# Side-chain recognition in a minibinder for phosphatidylethanolamine-binding protein

The target was phosphatidylethanolamine-binding protein.

Target sequence: MNLTSNAFADKELIPPQYTCDGENYSPPLKIEKVPENAESLALIADDPDAPNGTFVHWVRYNMPSDKREIPERTPTIPQLADKSLQGKNSFGKIGYGGPCPPSGTHRYFFKLYALDTSLDLNPDATTKKELENAMRGHILSEAELVGLYSH

Starting binder sequence: MLFDDDPERLRPALRAFLEELERRGPDLTPEEFFRLVRRIFRRYGVRSTPRYANYFYQYYAYEGLAALLRFLRELIRRLARR

The two are predicted to dock like this:
């Protein structure tokens, strides 16, 4: 399984429009080589370089397993048109919140999971922790895209 | 630049924000934090309010309240020298 973006290459800079220095909306993503037995997809974007623990930028789950593209500017609402759901990020908000590191260059990990099940999670009560707990034992494949950002 | 708003607007907004954080900082929820920045910075006509709210909240989350307070004091001093 592969996760890429037309907006930035792996381990390259995230364009400012996807950060607090611009309009701060989600980047476009491409999904390839999903396992045929996948029932759903989940996505977590986070920054492990935070000194007080990982800062979570995006929590999304129950994406259709046939999804191949995530367009830019995903709405920051609990339920999306494809019936996928979004949890709370570390800003305390639903959906994507972009990079805004206090200093230096940080790594932003977009992690895609192919699952053998859909998840019964309420968006209003779902953070990265609840999603990871629910995925345990259900992960068929993983993919990663790393973006960098500094001001 | 991250702090490139008019210093005559930005300095009083930062002072007011610093004072509120000193009084209420430990008791603010994330939503209250963002609302506080919006209220204060818009009152002083600061145009980059959403960017400052995101920056200060991540600073607080990454470095803690005491570090954010020290950063704000130093930033105010720097802007006063201009």
């Amino acid at each position: 399984m592969n996760l890429t973006s037309n907006a930035f290459a792996d381990k390259e800079l995230i364009p400012p429009q996807y950060t607090c220095d611009g309009e701060n909306y989600s980047p476009p993503l491409k999904i390839e080589k999903v396992p045929e037995n996948a029932e759903s997809l989940a996505l977590i974007a986070d920054d492990p370089d935070a000194p007080n623990g990982t800062f979570v930028h995006w929590v999304r789950y129950n994406m259709p397993s046939d999804k191949r593209e995530i367009p830019e500017r995903t709405p920051t609402i609990p339920q999306l048109a494809d019936k996928s759901l979004q949890g709370k990020n570390s800003f305390g908000k639903i959906g994507y919140g972009g990079p805004c590191p206090p200093s230096g260059t940080h790594r932003y990990f977009f992690k895609l999971y192919a699952l053998d099940t859909s998840l019964d999670l309420n968006p209003d009560a779902t953070t990265k922790k609840e999603l990871e707990n629910a995925m345990r034992g259900h992960i068929l494949s993983e993919a990663e895209l790393v973006g960098l950002y500094s001001h | 630049m991250l702090f490139d708003d008019d210093p005559e607007r930005l300095r009083p907004a930062l002072r007011a924000f610093l004072e509120e954080l000193e009084r209420r900082g430990p008791d603010l929820t994330p939503e209250e934090f963002f609302r506080l920045v919006r209220r204060i910075f818009r009152r002083y006509g600061v145009r980059s309010t959403p960017r400052y709210a995101n920056y200060f909240y991540q600073y607080y989350a990454y470095e803690g309240l005491a570090a954010l307070l020290r950063f704000l004091r130093e930033l105010i001093r720097r802007l006063a020298r201009r």

Nothing was measured experimentally; all structures and binding effects were computational predictions.

## 1. R51Y

The first candidate carried R51Y, replacing an arginine in the binder's helix 3 that lay against target C20 and D21. There was reason to expect that this change made binding much weaker. No reliable binding position emerged, possibly because tyrosine removed a positive charge beside the acidic D21.

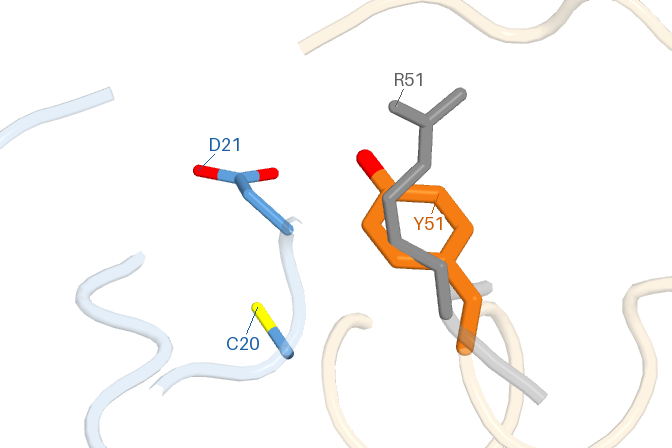
R51Y near target C20 and D21, with the old side chain gray, the new one orange and target residues blue. Only one of the repeated predictions is pictured each time, with dashes for its possible hydrogen bonds; some don't hold up in repeat predictions, and the text doesn't count them.

## 2. E63I

E63I replaced a helix 3 glutamate that only grazed target P51 and N52. The predicted binding outlook was strongly negative, and the binder's placement became uncertain. Such slight original contacts did not explain so large a loss.

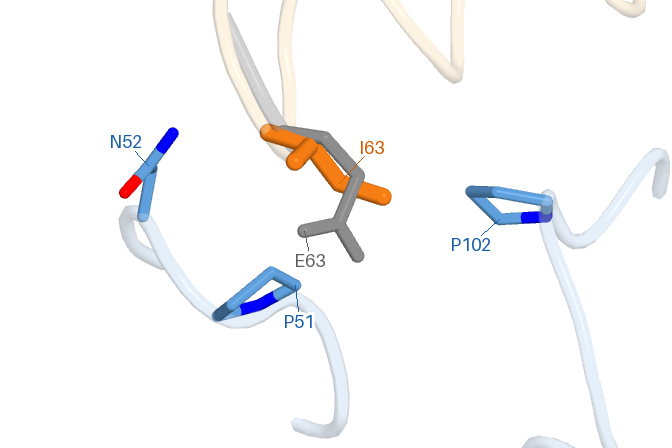
E63I beside target P51, N52 and P102.

## 3. Y62F

Y62F removed a hydroxyl from helix 3. The tyrosine had hydrogen-bonded to target D47, with its ring among A50, P51, F55, P102 and H106 and its backbone bonded to N52.

In this binder, the change boosted predicted binding, and the candidate became the parent sequence. Phenylalanine kept all but the D47 bond, while binder N54 gained contact with target F91. In this largely nonpolar pocket, the hydrogen bond may not have repaid the cost of stripping water from the hydroxyl.

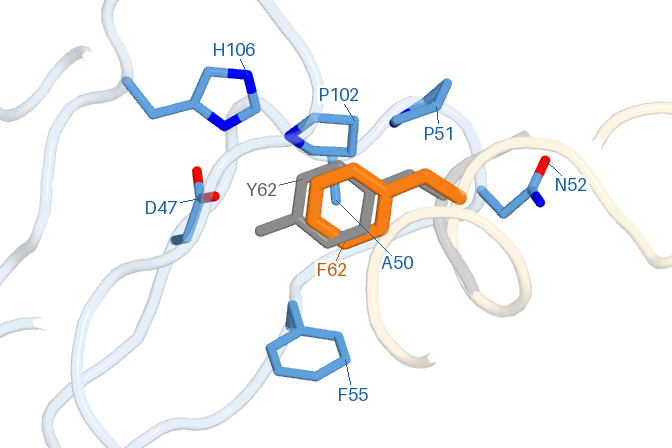
Y62F among target D47, A50, P51, F55, P102 and H106.

## 4. S48R and Y57F

S48R altered a loop residue with no lasting target contact. Y57F altered a helix 3 tyrosine that rested on target F55 and F91 and hydrogen-bonded to the S90 backbone.

There was reason to expect stronger binding, and both changes entered the parent sequence. Binder F57 kept the aromatic contacts without the hydrogen bond, and R48 remained unengaged. Binder L2 reached target H151, while binder N54 left target F91. Ring packing seemed to matter more than the hydroxyl, although neither change was tested alone.

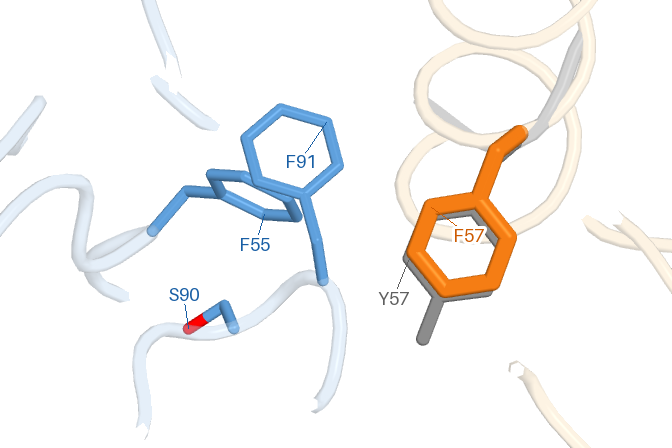
Y57F beside target F55, S90 and F91.

## 5. R51Y, F57T and F62E

R51Y replaced an arginine now salt-bridged to target D21, F57T the ring against target F55 and F91, and F62E the ring in the pocket. The computed outlook for binding was sharply negative. No dependable complex was found. Losing the salt bridge, removing rings and introducing a carboxylate near target D47 could each have contributed.

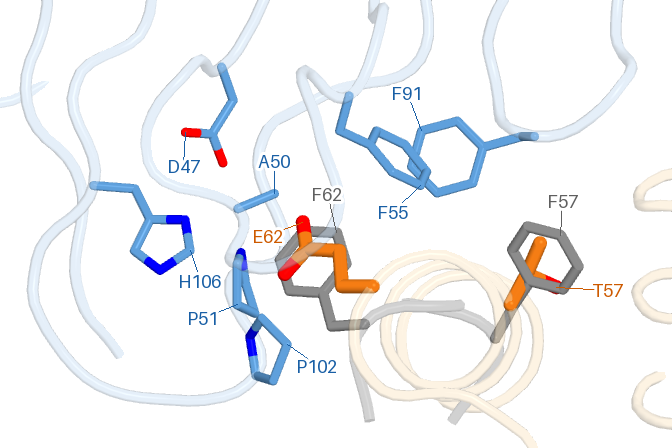
F62E and F57T with target D47, P51, F55, F91 and P102.

## 6. Q58T

Q58T shortened a helix 3 glutamine that touched target F55, F91, C100 and P102. In this binder, the change was predicted to boost binding, and it was carried forward.

Threonine kept these contacts except P102 and added a hydrogen bond to the C100 backbone. Binder N54 also regained target F91. A compact side chain offering both a hydroxyl and a methyl group probably fitted with less loss of flexibility than glutamine.

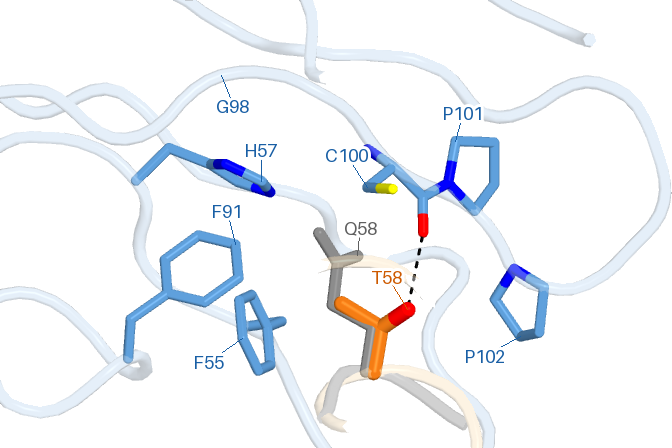
Q58T among target F55, F91, C100 and P102.

## 7. R51K, N54I and E74R

R51K exchanged the partner of target D21, and N54I replaced a helix 3 asparagine touching target C20, F91 and C100. E74R, in helix 4, lay outside the steady interface.

There was reason to expect far weaker binding. The candidate had no well-defined position on the target. Lysine preserved the charge at position 51, but that was not enough in this combination.

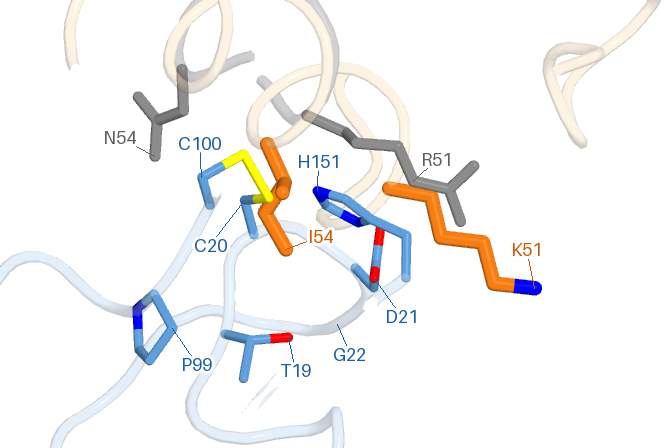
N54I and R51K, overlaid on the parent's pose, near target C20, D21 and C100.

## 8. R51K, F62L and E63L

Here R51K, at the salt bridge, accompanied F62L in the pocket and E63L at a site that brushed target P51. The modelled binding outlook was decidedly negative, and the bound arrangement was uncertain. Leucine may have filled the pocket less well than a flat ring, but its effect could not be separated from the others.

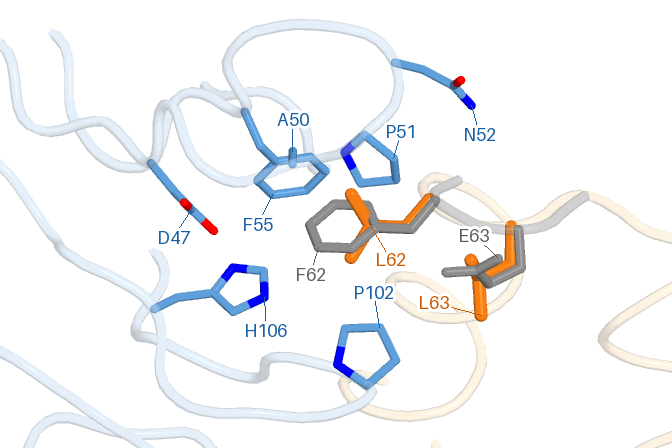
F62L and E63L, overlaid on the parent's pose, near target P51, N52, F55 and P102.

## 9. A16E

A16E replaced a helix 1 alanine that made no persistent target contact. In this binder, the change did not appreciably alter predicted binding, and the parent sequence was retained. Glutamate also stayed clear of the target, which probably explained the tolerance.

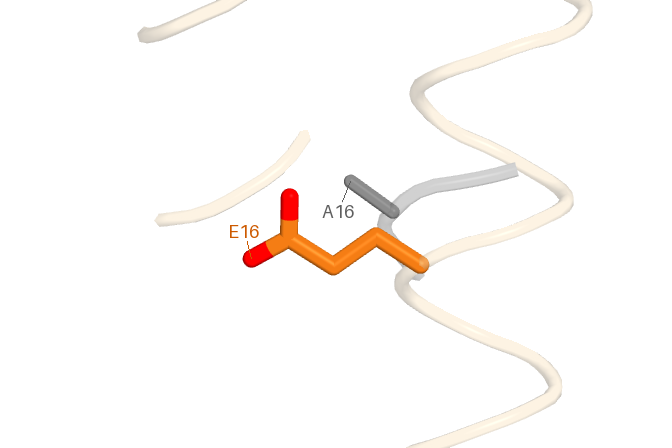
A16E, with no target residue close enough to be drawn.

## 10. F57I, F62M and E63S

F57I and F62M replaced the rings that shared target F55, while E63S shortened the residue skimming target P51. There was reason to expect that these changes weakened binding greatly. No trustworthy placement resulted. Since isoleucine and methionine are both nonpolar, aromatic shape may have mattered beyond hydrophobicity, though E63S could also have contributed.

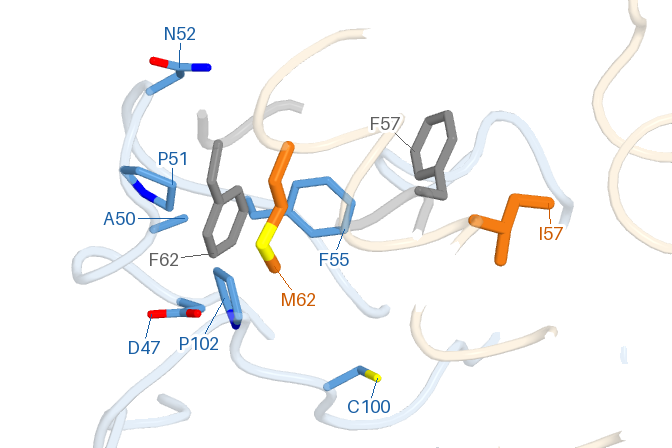
F62M and F57I with target A50, P51, F55, C100 and P102.

## 11. T58N

T58N replaced the threonine that touched target F55, F91 and C100 and bonded to the C100 backbone. Its predicted binding outlook was strongly negative.

Asparagine still met F55 and C100 but lost F91 and the hydrogen bond, and binder A61 lost its backbone bond to target N52. With both glutamine and asparagine faring worse than threonine, the site appeared to prefer a small branched side chain to an amide.

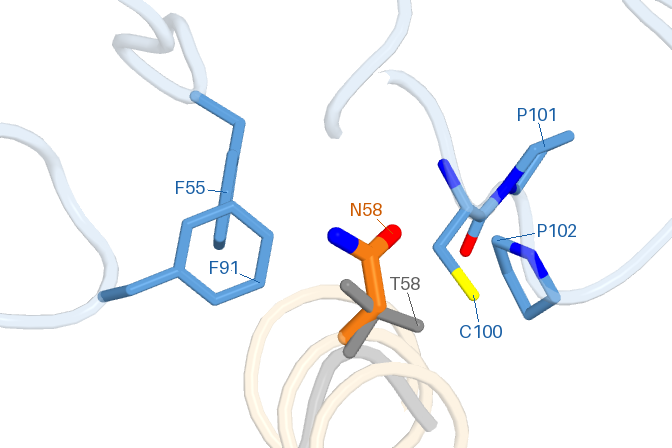
T58N beside target F55, F91, C100 and P102.

## 12. L2I and F57R

L2I altered a loop leucine touching target H151, and F57R replaced the ring on target F55 and F91. In this binder, the pair greatly reduced computed binding. The complex could not be modelled with confidence. A charged arginine plausibly suited the aromatic patch poorly, although L2I was not excluded as a cause.

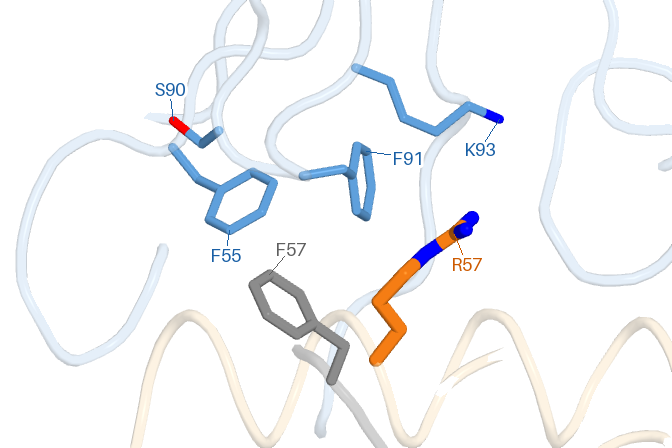
F57R near target F55, S90, F91 and K93.

## 13. N54I

N54I alone replaced the asparagine lying against target C20, F91 and C100. There was reason to expect much weaker binding, and no convincing binding mode remained. Branched, nonpolar isoleucine may have fitted badly where a planar amide had sat. This change could by itself have accounted for the loss in candidate 7.

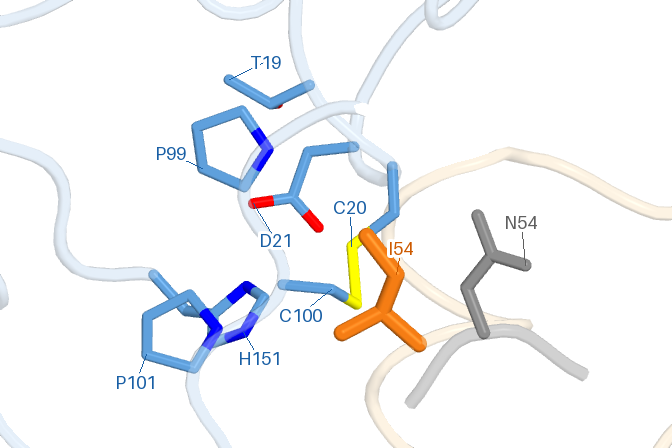
N54I, overlaid on the parent's pose, near target C20, D21 and C100.

## 14. R51A

R51A truncated the arginine that contacted target C20 and paired with D21. The computed binding outlook was markedly negative.

Alanine only brushed C20 and C100. Binder N54 lost target C20, and binder T58 lost target F55 and F91. Together with R51Y, this suggested that the long, positive side chain helped seat the neighboring stretch of helix 3.

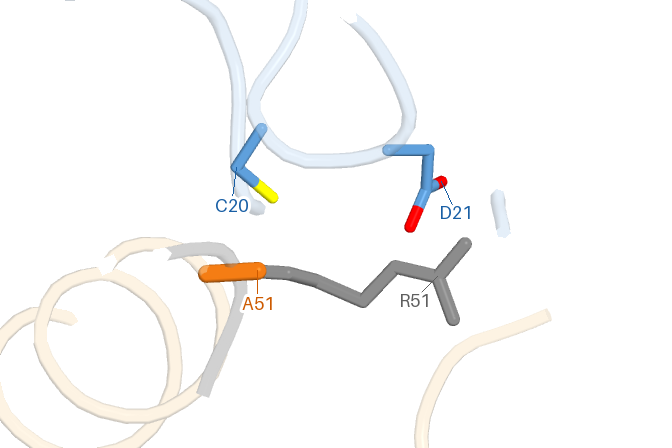
R51A beside target C20 and D21.

## 15. E8R, R38E and E63Y

E8R reversed a helix 1 charge with no regular target contact, and R38E reversed a helix 2 charge close to target K93. E63Y replaced the glutamate that grazed target P51.

In this binder, the combination boosted predicted binding and became the parent sequence. Binder Y63 lay against target P51 and P102 and hydrogen-bonded to S103, while binder R8 and E38 formed no lasting contacts. Binder T58 traded target F55 and F91 for P102, and binder N54 lost target F91. The gain may have come from ring packing on the prolines, the new bond or relief of repulsion with K93; no candidate isolated these effects.

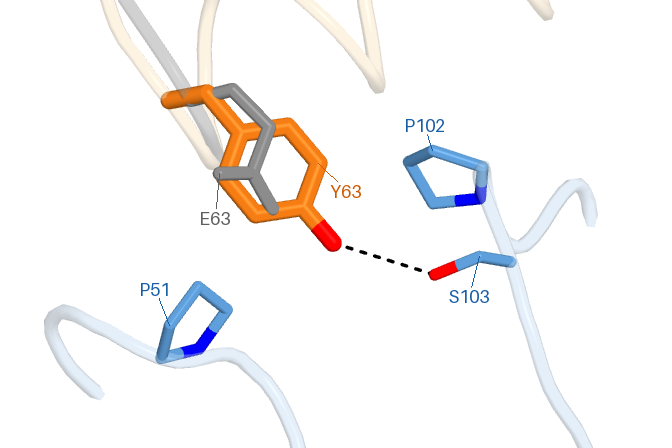
E63Y beside target P51, P102 and S103.

## 16. E19R, P50Q and R78E

E19R, P50Q and R78E altered helices 1, 3 and 4 at sites without sustained target contact. The predicted binding outlook was likely neutral, and the changes were not kept. The new residues also stayed off the interface. Binder R51 lost target C20 and binder Y63 lost its bond to target S103, suggesting that neither interaction was essential.

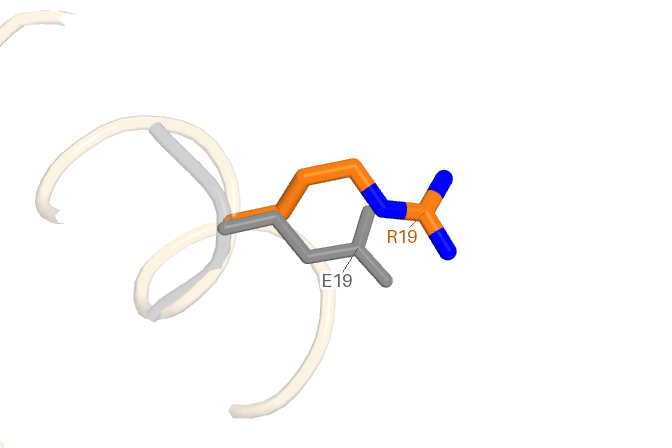
E19R, with no target residue within drawing distance.

## 17. Y55W, F62Q and Y63F

Y55W enlarged a helix 3 tyrosine that touched target C100, P102 and H151 and bonded to the P102 backbone. F62Q replaced the pocket ring, and Y63F removed the hydroxyl bonded to target S103.

There was reason to expect far weaker binding. Binder W55 and F63 kept their packing but lost the hydrogen bonds, and Q62 lost target F55 and H106. Binder R51, N54 and A61 lost packing against target C20, C100 and F55, respectively. A poorly filled pocket and the missing bonds may have jointly loosened the helix.

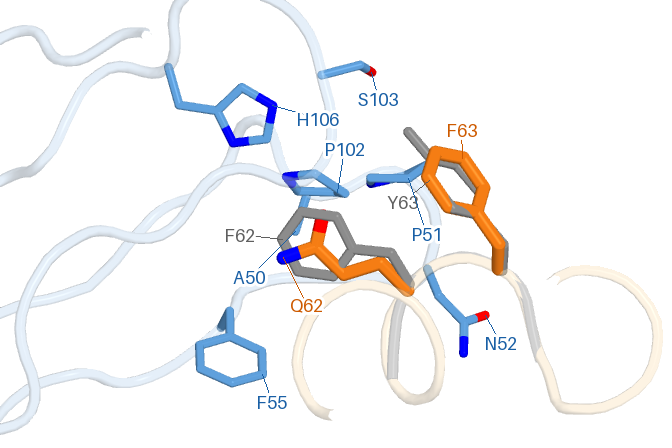
F62Q and Y63F among target P51, F55, P102, S103 and H106.

## 18. R51L, N54L and T58Y

R51L replaced the partner of target D21, N54L the amide against target C20 and C100, and T58Y the threonine on target P102. The modelled binding outlook was severely negative, with no reliable bound geometry. Loss of the salt bridge and crowding by tyrosine were both plausible causes.

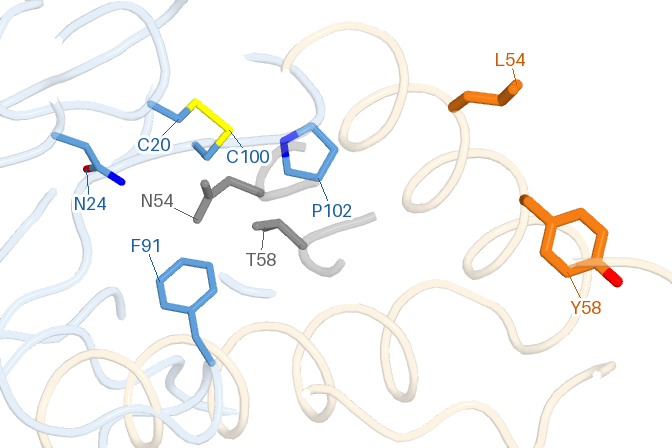
T58Y and N54L, overlaid on the parent's pose, near target C20, F91, C100 and P102.

## 19. F34L and F62I

F34L replaced a helix 2 ring resting on target F91 and K93, and F62I replaced the pocket ring. In this binder, the pair sharply reduced predicted binding.

Binder L34 kept its neighbors, whereas I62 lost target F55 and H106 despite forming a backbone bond to N52. Binder R51 and N54 lost target C20, and binder T58 lost target P102, although N54 gained target F91. Incomplete filling of the pocket seemed the likelier cause, but neither change was isolated.

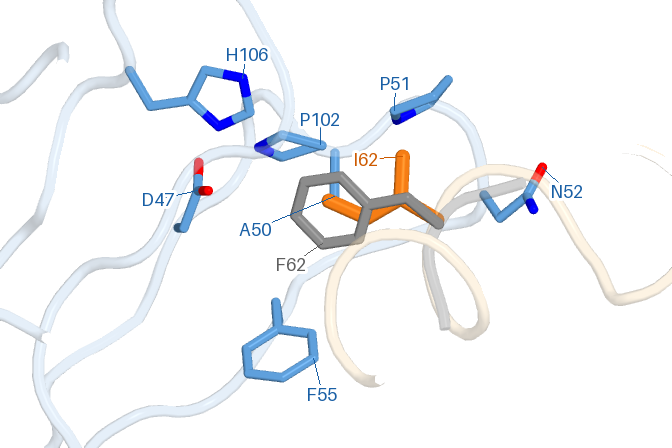
F62I among target A50, P51, N52, F55, P102 and H106.

## What the predictions favored

Candidate 15 was the best overall, with far better predicted binding than the starting design and a confidently modelled interface. It carried E8R, R38E, S48R, Y57F, Q58T, Y62F and E63Y.

Final binder sequence: MLFDDDPRRLRPALRAFLEELERRGPDLTPEEFFRLVERIFRRYGVRRTPRYANYFFTYYAFYGLAALLRFLRELIRRLARR

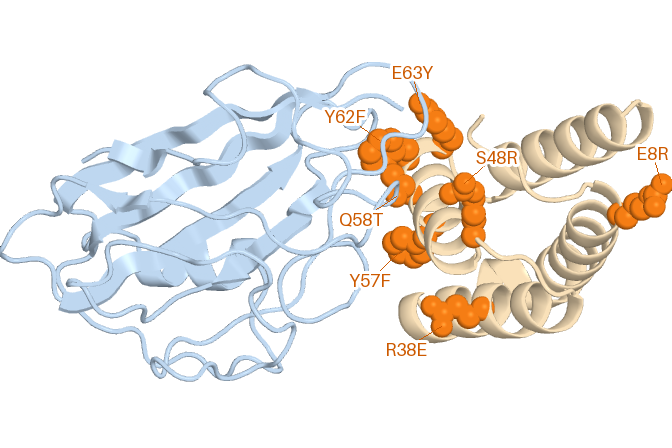
The final complex, with the target pale blue, the binder pale orange and side chains that differ from the start as orange spheres.

The predictions favored an interface carried by the aromatic residues of the binder's helix 3. Phenylalanine at 62 best suited the pocket formed by target A50, P51, F55, P102 and H106. Less directly supported were phenylalanine at 57 against target F55 and F91, tyrosine at 55 bonded to the target P102 backbone, and tyrosine at 63 against target P51 and P102.

Along the same helix, they favored arginine at 51 beside target D21, asparagine at 54 against target C20 and C100, and a compact threonine at 58, whose partners shifted between designs. Binder L2, F34, Y59 and A61 completed the interface, but their preferences were not individually tested.

The predictions argued against alanine or tyrosine at 51, isoleucine at 54 or 63, and asparagine at 58. Every candidate lacking a ring at 57 or 62 also fared much worse, though always with other changes present. Avoiding positive charge near target K93 may have helped, whereas changes confined to sites away from the interface made little predicted difference.